Binder edits against a YCII-related domain

The target is a YCII-related domain-containing protein from Actinomycetes, possibly a single domain of the full protein. Its site combines an exposed strand edge, a largely hydrophobic sheet face and neighbouring loops and helices. The binder is a 64-residue minibinder. All structures and changes in binding described here are computational predictions, and none has been checked by measurement.

Target sequence: MKYLLLIYNNSAADPDPEARLQGHVTLFKELNEAGTVLSSAALGGAGVQTVRTHGRGGAPAVTDGPFLEAKELLAGYYLVDCETPEEAAAIAARIPCGVGGAVEIRPVNEAVTDAVRGDAPYRI

Starting binder: SVDDLEVTMLVPRDARGNMLILAELEAEDGKIYDEALLFRPDVTLEEAVEVTEREIRKEAREDQ

Predicted starting complex, target first:
Amino acid sequence: MKYLLLIYNNSAADPDPEARLQGHVTLFKELNEAGTVLSSAALGGAGVQTVRTHGRGGAPAVTDGPFLEAKELLAGYYLVDCETPEEAAAIAARIPCGVGGAVEIRPVNEAVTDAVRGDAPYRI
Amino acid sequence: SVDDLEVTMLVPRDARGNMLILAELEAEDGKIYDEALLFRPDVTLEEAVEVTEREIRKEAREDQ
């Protein structure tokens, strides 16, 4: 089962950002050697946009930046392949997400992702 | 109908140009539907929005 682990940081309160970055490097290396991590990336605040649509034919409204304060803290993700949700939670607990940070765990529907994205073996 | 309700999407990008869209739709009964889709860099924002909107509305329609 694939899980998306969404990382929310409170970077203003991070006492040691280089240690946190090294923690991510170490964790990714371990998960990659085990074949558990399929993808991971930092998400850039400068490239964040908000889109609102209504489905009745109006053009989508696009604005720069996030639409909620909590969404401003979205810092990255891991996509992992685990047998159980308990394994996904154990991986999430190892993620260094700073003071006041959190990890949101979402199960991924592979069948929908495969149909939308084509042939990639680990797509969300 | 769920086809008339607003979908709100957060669209962060990673350094490789992949786009992770996090979408939400709140139904009239207050139930919230979420969708997360990851797109490779060759997919335009317009294409990704269209796909994501279609998927979250389909999910809501089938559940309602």

The binder's first strand pairs with the target's edge, with backbone hydrogen bonds from binder V7, M9 and V11 to target T53, V51 and Q49. Its second and third strands meet the sheet face, and its helix adds flanking contacts. Each candidate carries edits to the running best, initially the starting binder.

1. R13Y replaces a first-strand arginine that hydrogen bonds to target Q49 and pairs with the backbone of target G44. When R13Y is applied, contact with the target should persist about unchanged. The tyrosine keeps both bonds, adds a backbone bond to target G47 and lies against target A46 and Q49. The arginine's charge appears dispensable, but the added contacts bring no evident gain, and the edit is not kept.

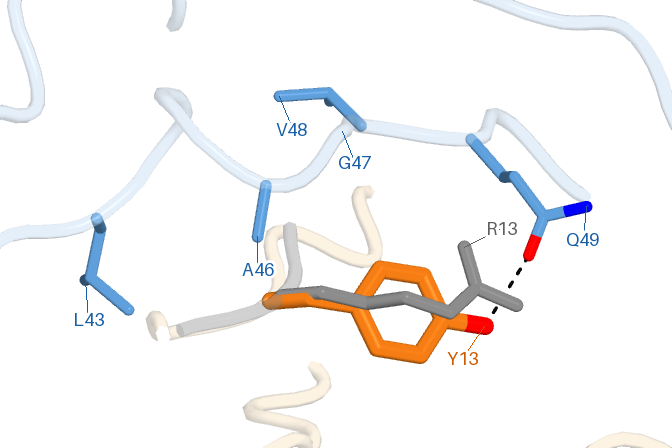
R13Y beside target A46, G47 and Q49, with the old side chain gray, the new one orange and target residues blue. In every panel, a dashed line is a polar contact in that particular model; the discussion ignores those that don't recur across predictions.

2. D3L+L5N+L20W+D34Y alters two loop residues that graze the target near H54, second-strand L20, which contacts target L4, L43 and Y77, and third-strand D34, which meets target R106. The change seems to hurt predicted binding and is dropped. W20 keeps target L4 and Y77 but loses L43, and binder L38 leaves target Y77. The indole may be too bulky here, although its effect is not isolated.

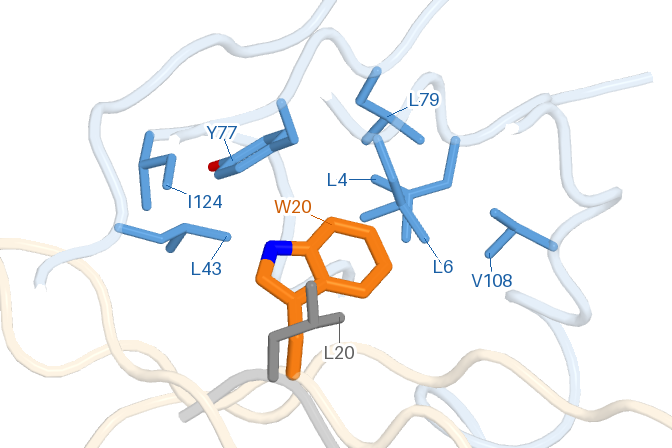
L20W among target L4, L6, L43 and Y77.

3. D34Q removes the charge from the residue resting against target R106. The variant's predicted grip on the target is about as tight as before, so the running best stands. Glutamine rests on the same arginine, suggesting that this contact does not require an acid.

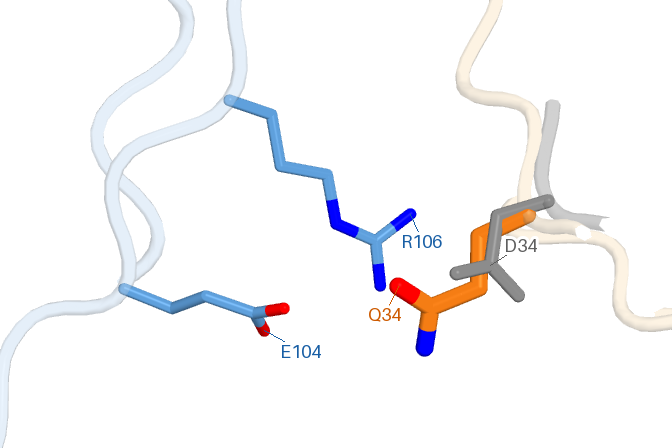
D34Q beside target E104 and R106.

4. E24M+A36P+L45I+E55Q replaces second-strand E24, salt-bridged to target K71, third-strand A36, loosely near target L4 and R106, and helix residues L45 and E55, which contact target V62 and V112. Following these edits, the modelled complex is far less stable, and none is kept. M24 trades the salt bridge for target F67, P36 meets target L4 and R106, and both helix contacts fade. Proline lacks a backbone NH and may disturb the strand, but the other edits could contribute.

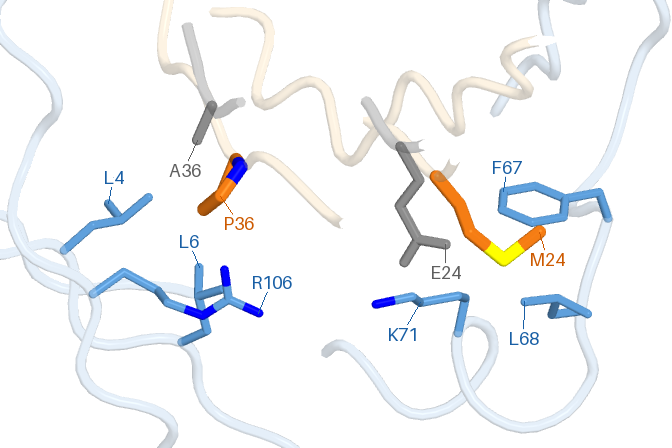
A36P and E24M with target L4, F67, K71 and R106.

5. E6Y+M9L+L10D+V11T changes loop residue E6, against target R52 and H54, the strand partners of target V51 and Q49, and L10, nestled among target V48, P66, F67 and K71. In predicted binding, the set makes the binder far inferior to the running best, and it is discarded. No reliable bound arrangement emerges. A plausible cause is the cost of burying aspartate at position 10 among hydrophobic groups.

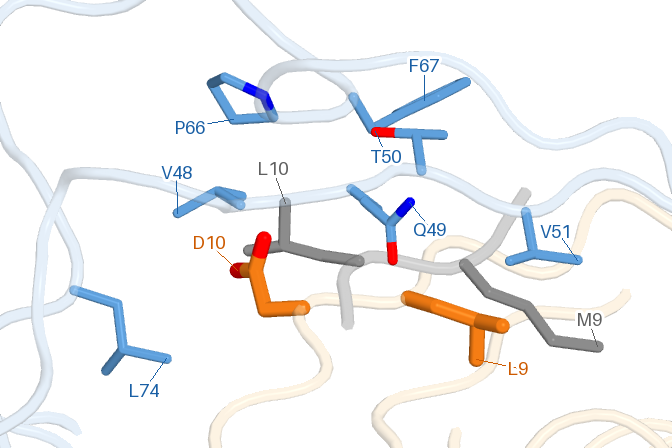
L10D and M9L near target V48, V51, P66 and F67.

6. L5D+T8D+P12I+V49I edits loop residue L5, which grazes target T53 and H54, first-strand T8 (on target R52 and F67) and P12 (on target L43), and helical V49 (on target V51 and P60). When these edits are applied, contact with the target should weaken, so they are set aside. D8 forms a salt bridge with target R52, and I12 additionally reaches target V48 and L74. However, bonds to target H54, G44 and K71 disappear elsewhere, perhaps because the new contacts shift the binder.

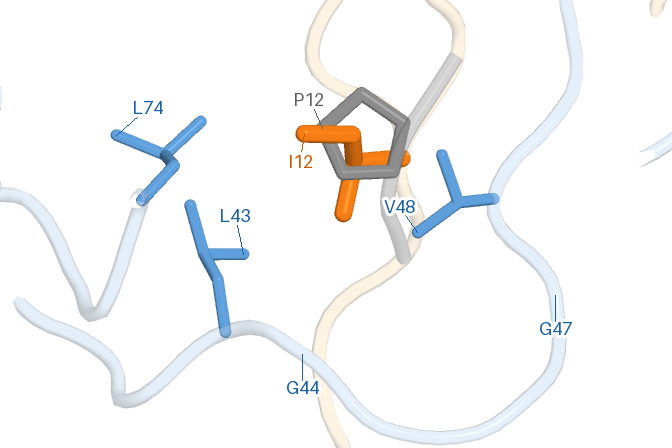
P12I beside target L43, V48 and L74.

7. V49I alone enlarges the helix side chain touching target V51 and P60. The change seems to do little to predicted binding and is not retained. Isoleucine holds both contacts, so the previous loss probably involves the other edits.

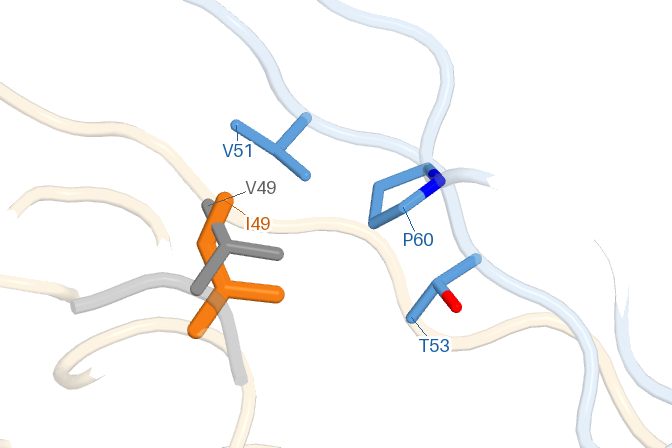
V49I near target V51, T53 and P60.

8. L10E puts an acid in place of the leucine among target V48, P66, F67 and K71. The variant's predicted grip is looser than before, and leucine stays. Glutamate loses target F67 and K71, while binder L22 leaves target L6 and binder E24 loses its salt bridge. This patch apparently prefers a nonpolar side chain to a carboxylate that must shed water.

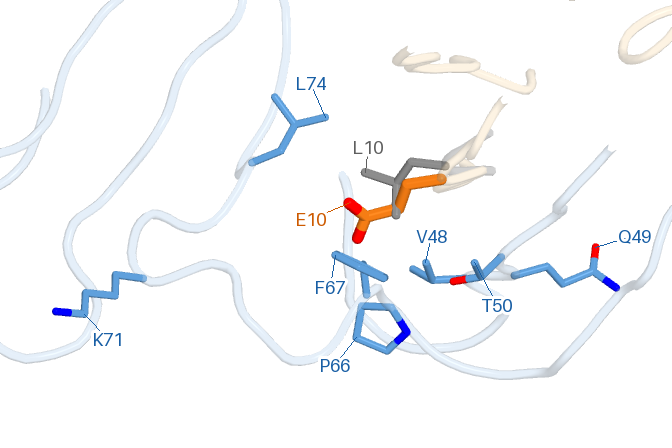
L10E among target V48, P66, F67 and K71.

9. L20M+F39Q+E55V+R57H changes L20, on target L4, L43 and Y77, and E55, on target V112. It also alters third-strand F39 and helical R57, which brush target V116 and T53 to G55, respectively. Following these edits, the complex is predicted to be far less stable, and the running best stands. The binder cannot be placed with confidence, so contacts offer no explanation, though losing the phenylalanine could loosen its own fold.

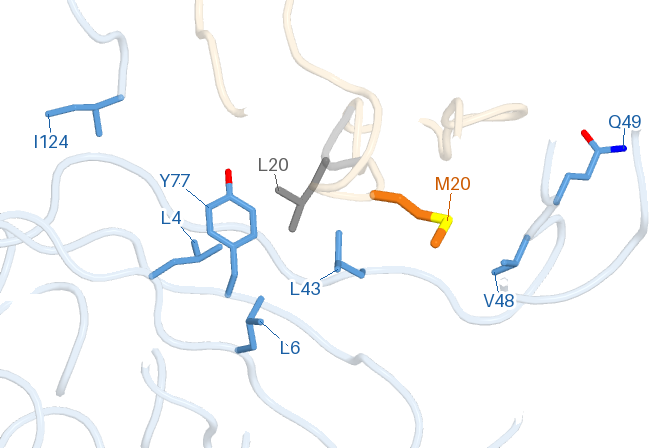
L20M with target L4, L6, L43 and Y77.

10. P12S replaces the first-strand proline lying against target L43. In predicted binding, P12S makes the binder superior to the running best, and this candidate takes its place. Serine keeps the contact and hydrogen bonds to the backbone of target G44. Binder R16, L20 and R57 gain contacts with target S39, L6 and T53, while binder R13, L22 and E24 lose theirs with target G44, L6 and K71. A small hydrogen-bonding residue may let the strand settle more favorably.

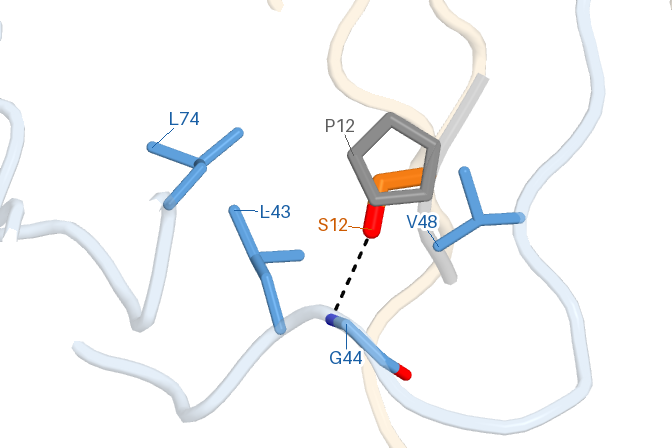
P12S beside target L43 and G44.

11. S12G+E24R+T52S+E59Q removes that serine and changes E24 and two helix residues, none of the three in steady contact with the target. When these edits are applied, contact with the target should weaken greatly, so they are dropped. Glycine only skims target L43 and V48, and hydrogen bonds to target G44, Q49 and the T53 backbone vanish. Loss of the serine is a likely cause, though the others could affect the fold.

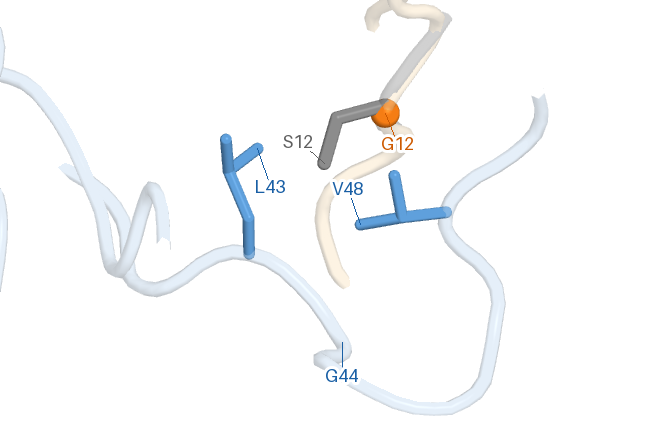
S12G beside target L43, G44 and V48.

12. T8I+D34E+E35L+V49I changes T8, which bonds to target R52 and touches F67, D34, now salt-bridged to target R106, its lightly engaged neighbour E35, and V49, on target V51. The change seems to leave predicted binding much as it is and is not adopted. I8 keeps the packing without the hydrogen bond, E34 keeps the salt bridge, and I49 adds target P60. Preserved packing may explain the tolerance.

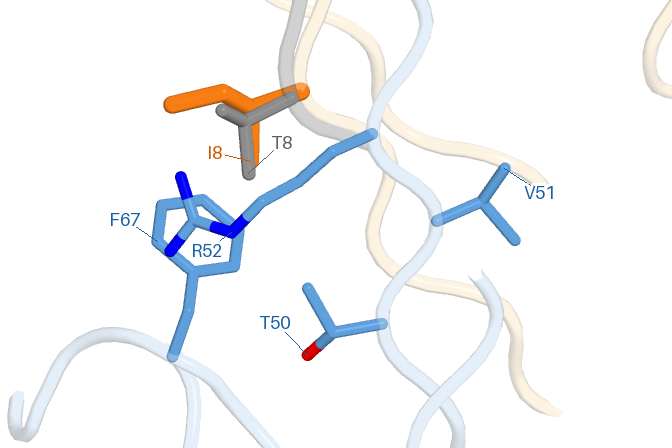
T8I beside target R52 and F67.

13. L10F+L45V+E53K+R57K changes L10, in the patch around target F67, and three helix residues: L45 grazes target Q49, E53 bonds to target T53 and G55, and R57 bonds to the target T53 backbone. The variant's predicted grip is far looser than before, and it is discarded. Its position on the target is uncertain. Crowding by phenylalanine or charge reversal at position 53 could be responsible.

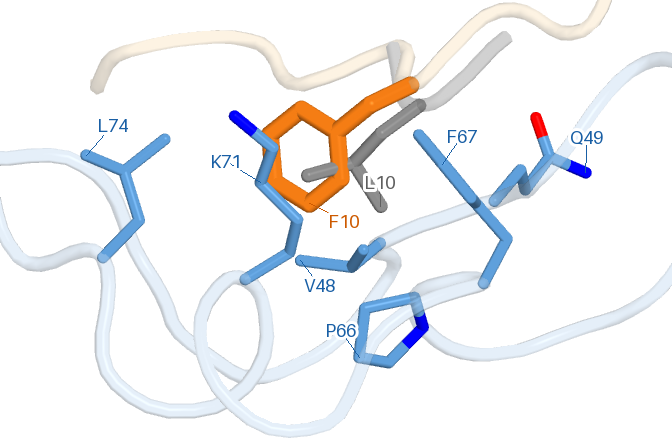
L10F among target V48, P66, F67 and K71.

14. V11W+R16W+L20V+L22D replaces V11, paired with target Q49, loop residue R16, bonded to target S39 and S40, and second-strand leucines that touch target L6, L43 and L74. Following these edits, the computed complex is far less stable, and none is carried forward. No dependable binding geometry remains. Shortening one leucine and charging the other may spoil the hydrophobic face, and the tryptophans may not fit.

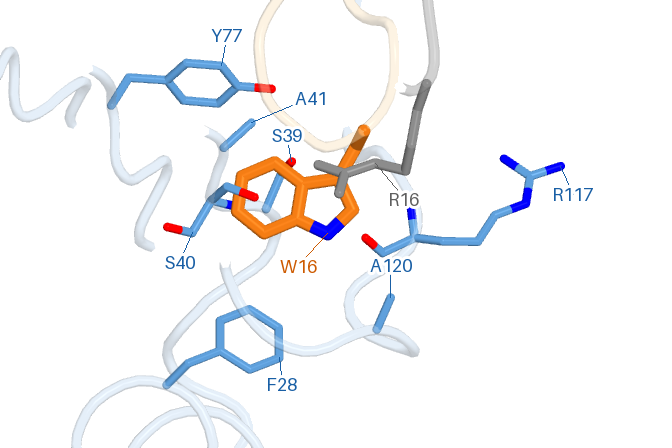
R16W, laid onto the earlier design's pose, near target S39, S40 and A41.

15. M9L+R13H+D14L+A36Q edits M9, paired with target V51, R13, bonded to target Q49, first-strand D14, which touches target A41 and bonds to Y77, and A36, now against target R106. In predicted binding, these edits leave the binder far inferior to the running best, which stands. New contacts cannot be assigned reliably. Leucine cannot supply the aspartate's side-chain hydrogen bonding, which is one possible cause.

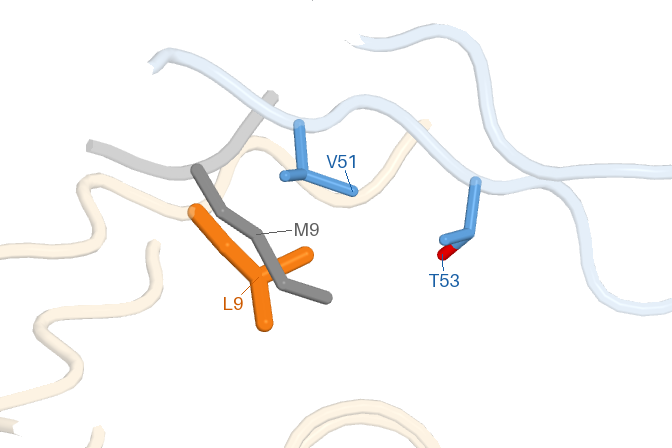
M9L beside target V51 and T53.

16. R13Y+D14Y+R16I+F39L replaces three residues that hydrogen bond to target Q49, Y77, S39 and S40, along with F39, which has no lasting contact. When these edits are applied, contact with the target should weaken sharply, and they are not kept. The model finds no convincing placement. Since R13Y alone is tolerated in the starting binder, suspicion falls on the others, particularly the loss of charged groups at 14 and 16.

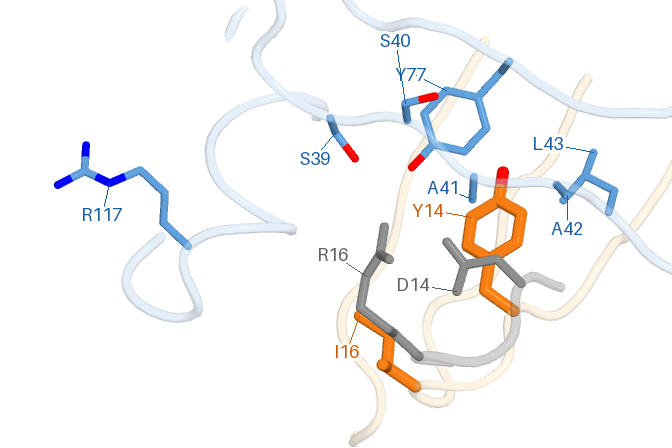
D14Y and R16I near target S39, S40, A41 and Y77.

17. M9Y+R13H+N18V+A36V changes the residues meeting target V51, Q49 and R106, plus second-strand N18, which skims target Y77. The change seems to hurt predicted binding badly and is dropped. Y9 keeps its strand pairing and bonds to target T53, H13 exchanges target Q49 for G44, and V36 adds target L4. Binder L20 and R57 lose contacts with target L6 and T53, but the contacts do not readily explain so large a decline.

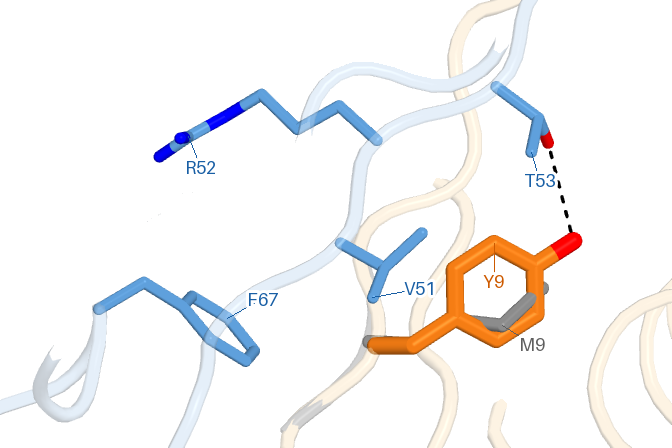
M9Y beside target V51, R52 and T53.

18. T8V+R13P+L37E+R40P replaces T8, on target R52 and F67, R13, bonded to target Q49, third-strand L37, on target V112, and loop residue R40, which has no steady partner. The variant's predicted grip is tighter than before, making it the running best. V8 keeps the packing, P13 meets target G47, E37 touches target V112 and T113, and P40 rests on target R117 and Y122. Binder R16 and N18 also engage target R123. The prolines may stiffen the binder in a shape that suits the target's C-terminal tail, although no single edit can be credited.

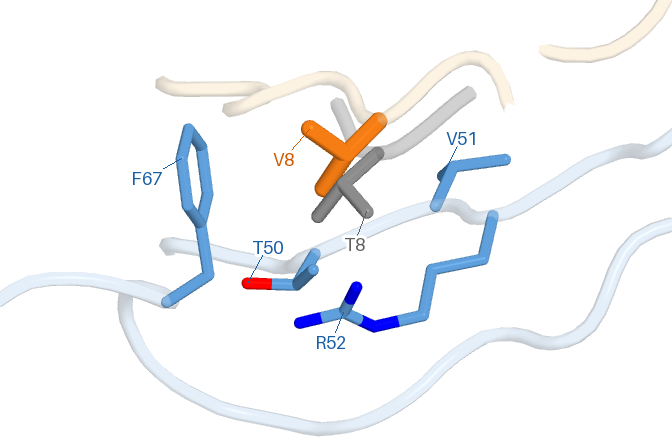
T8V beside target R52 and F67.

The overall best is candidate 18, which carries T8V+P12S+R13P+L37E+R40P and is predicted to bind far better than the start, with a confidently modelled interface.

Final binder: SVDDLEVVMLVSPDARGNMLILAELEAEDGKIYDEAELFPPDVTLEEAVEVTEREIRKEAREDQ

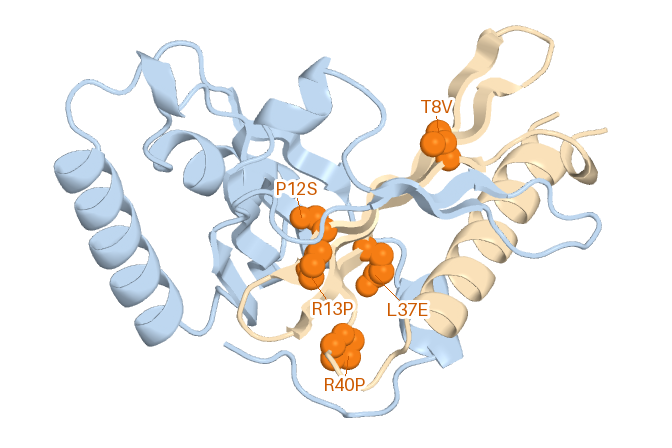
The final complex, with the target pale blue, the binder pale orange and side chains that differ from the start as orange spheres.

The predictions favor a binder whose positions 7, 9 and 11 pair with the target's Q49 to T53 edge. They favor leucine at binder position 10 against target V48, P66 and F67, and a small polar serine at 12, the two preferences supported by single edits. With less certainty, they favor binder leucines 20, 22 and 38 on the hydrophobic face, and hydrogen bonding from binder D14, R16, E53 and R57. The best design also reaches the target's C-terminal helix and tail through binder N18 and residues 37 to 41.

Binder positions 8, 13, 34 and 49 appear to tolerate some variation. The predictions disfavor an acid at 10 most directly. Combined edits also suggest avoiding large aromatics at 10 or 20, glycine or isoleucine at 12, charge at 22, proline at 36 and the loss of charged groups at 14 and 16. Added contacts alone do not ensure better predicted binding.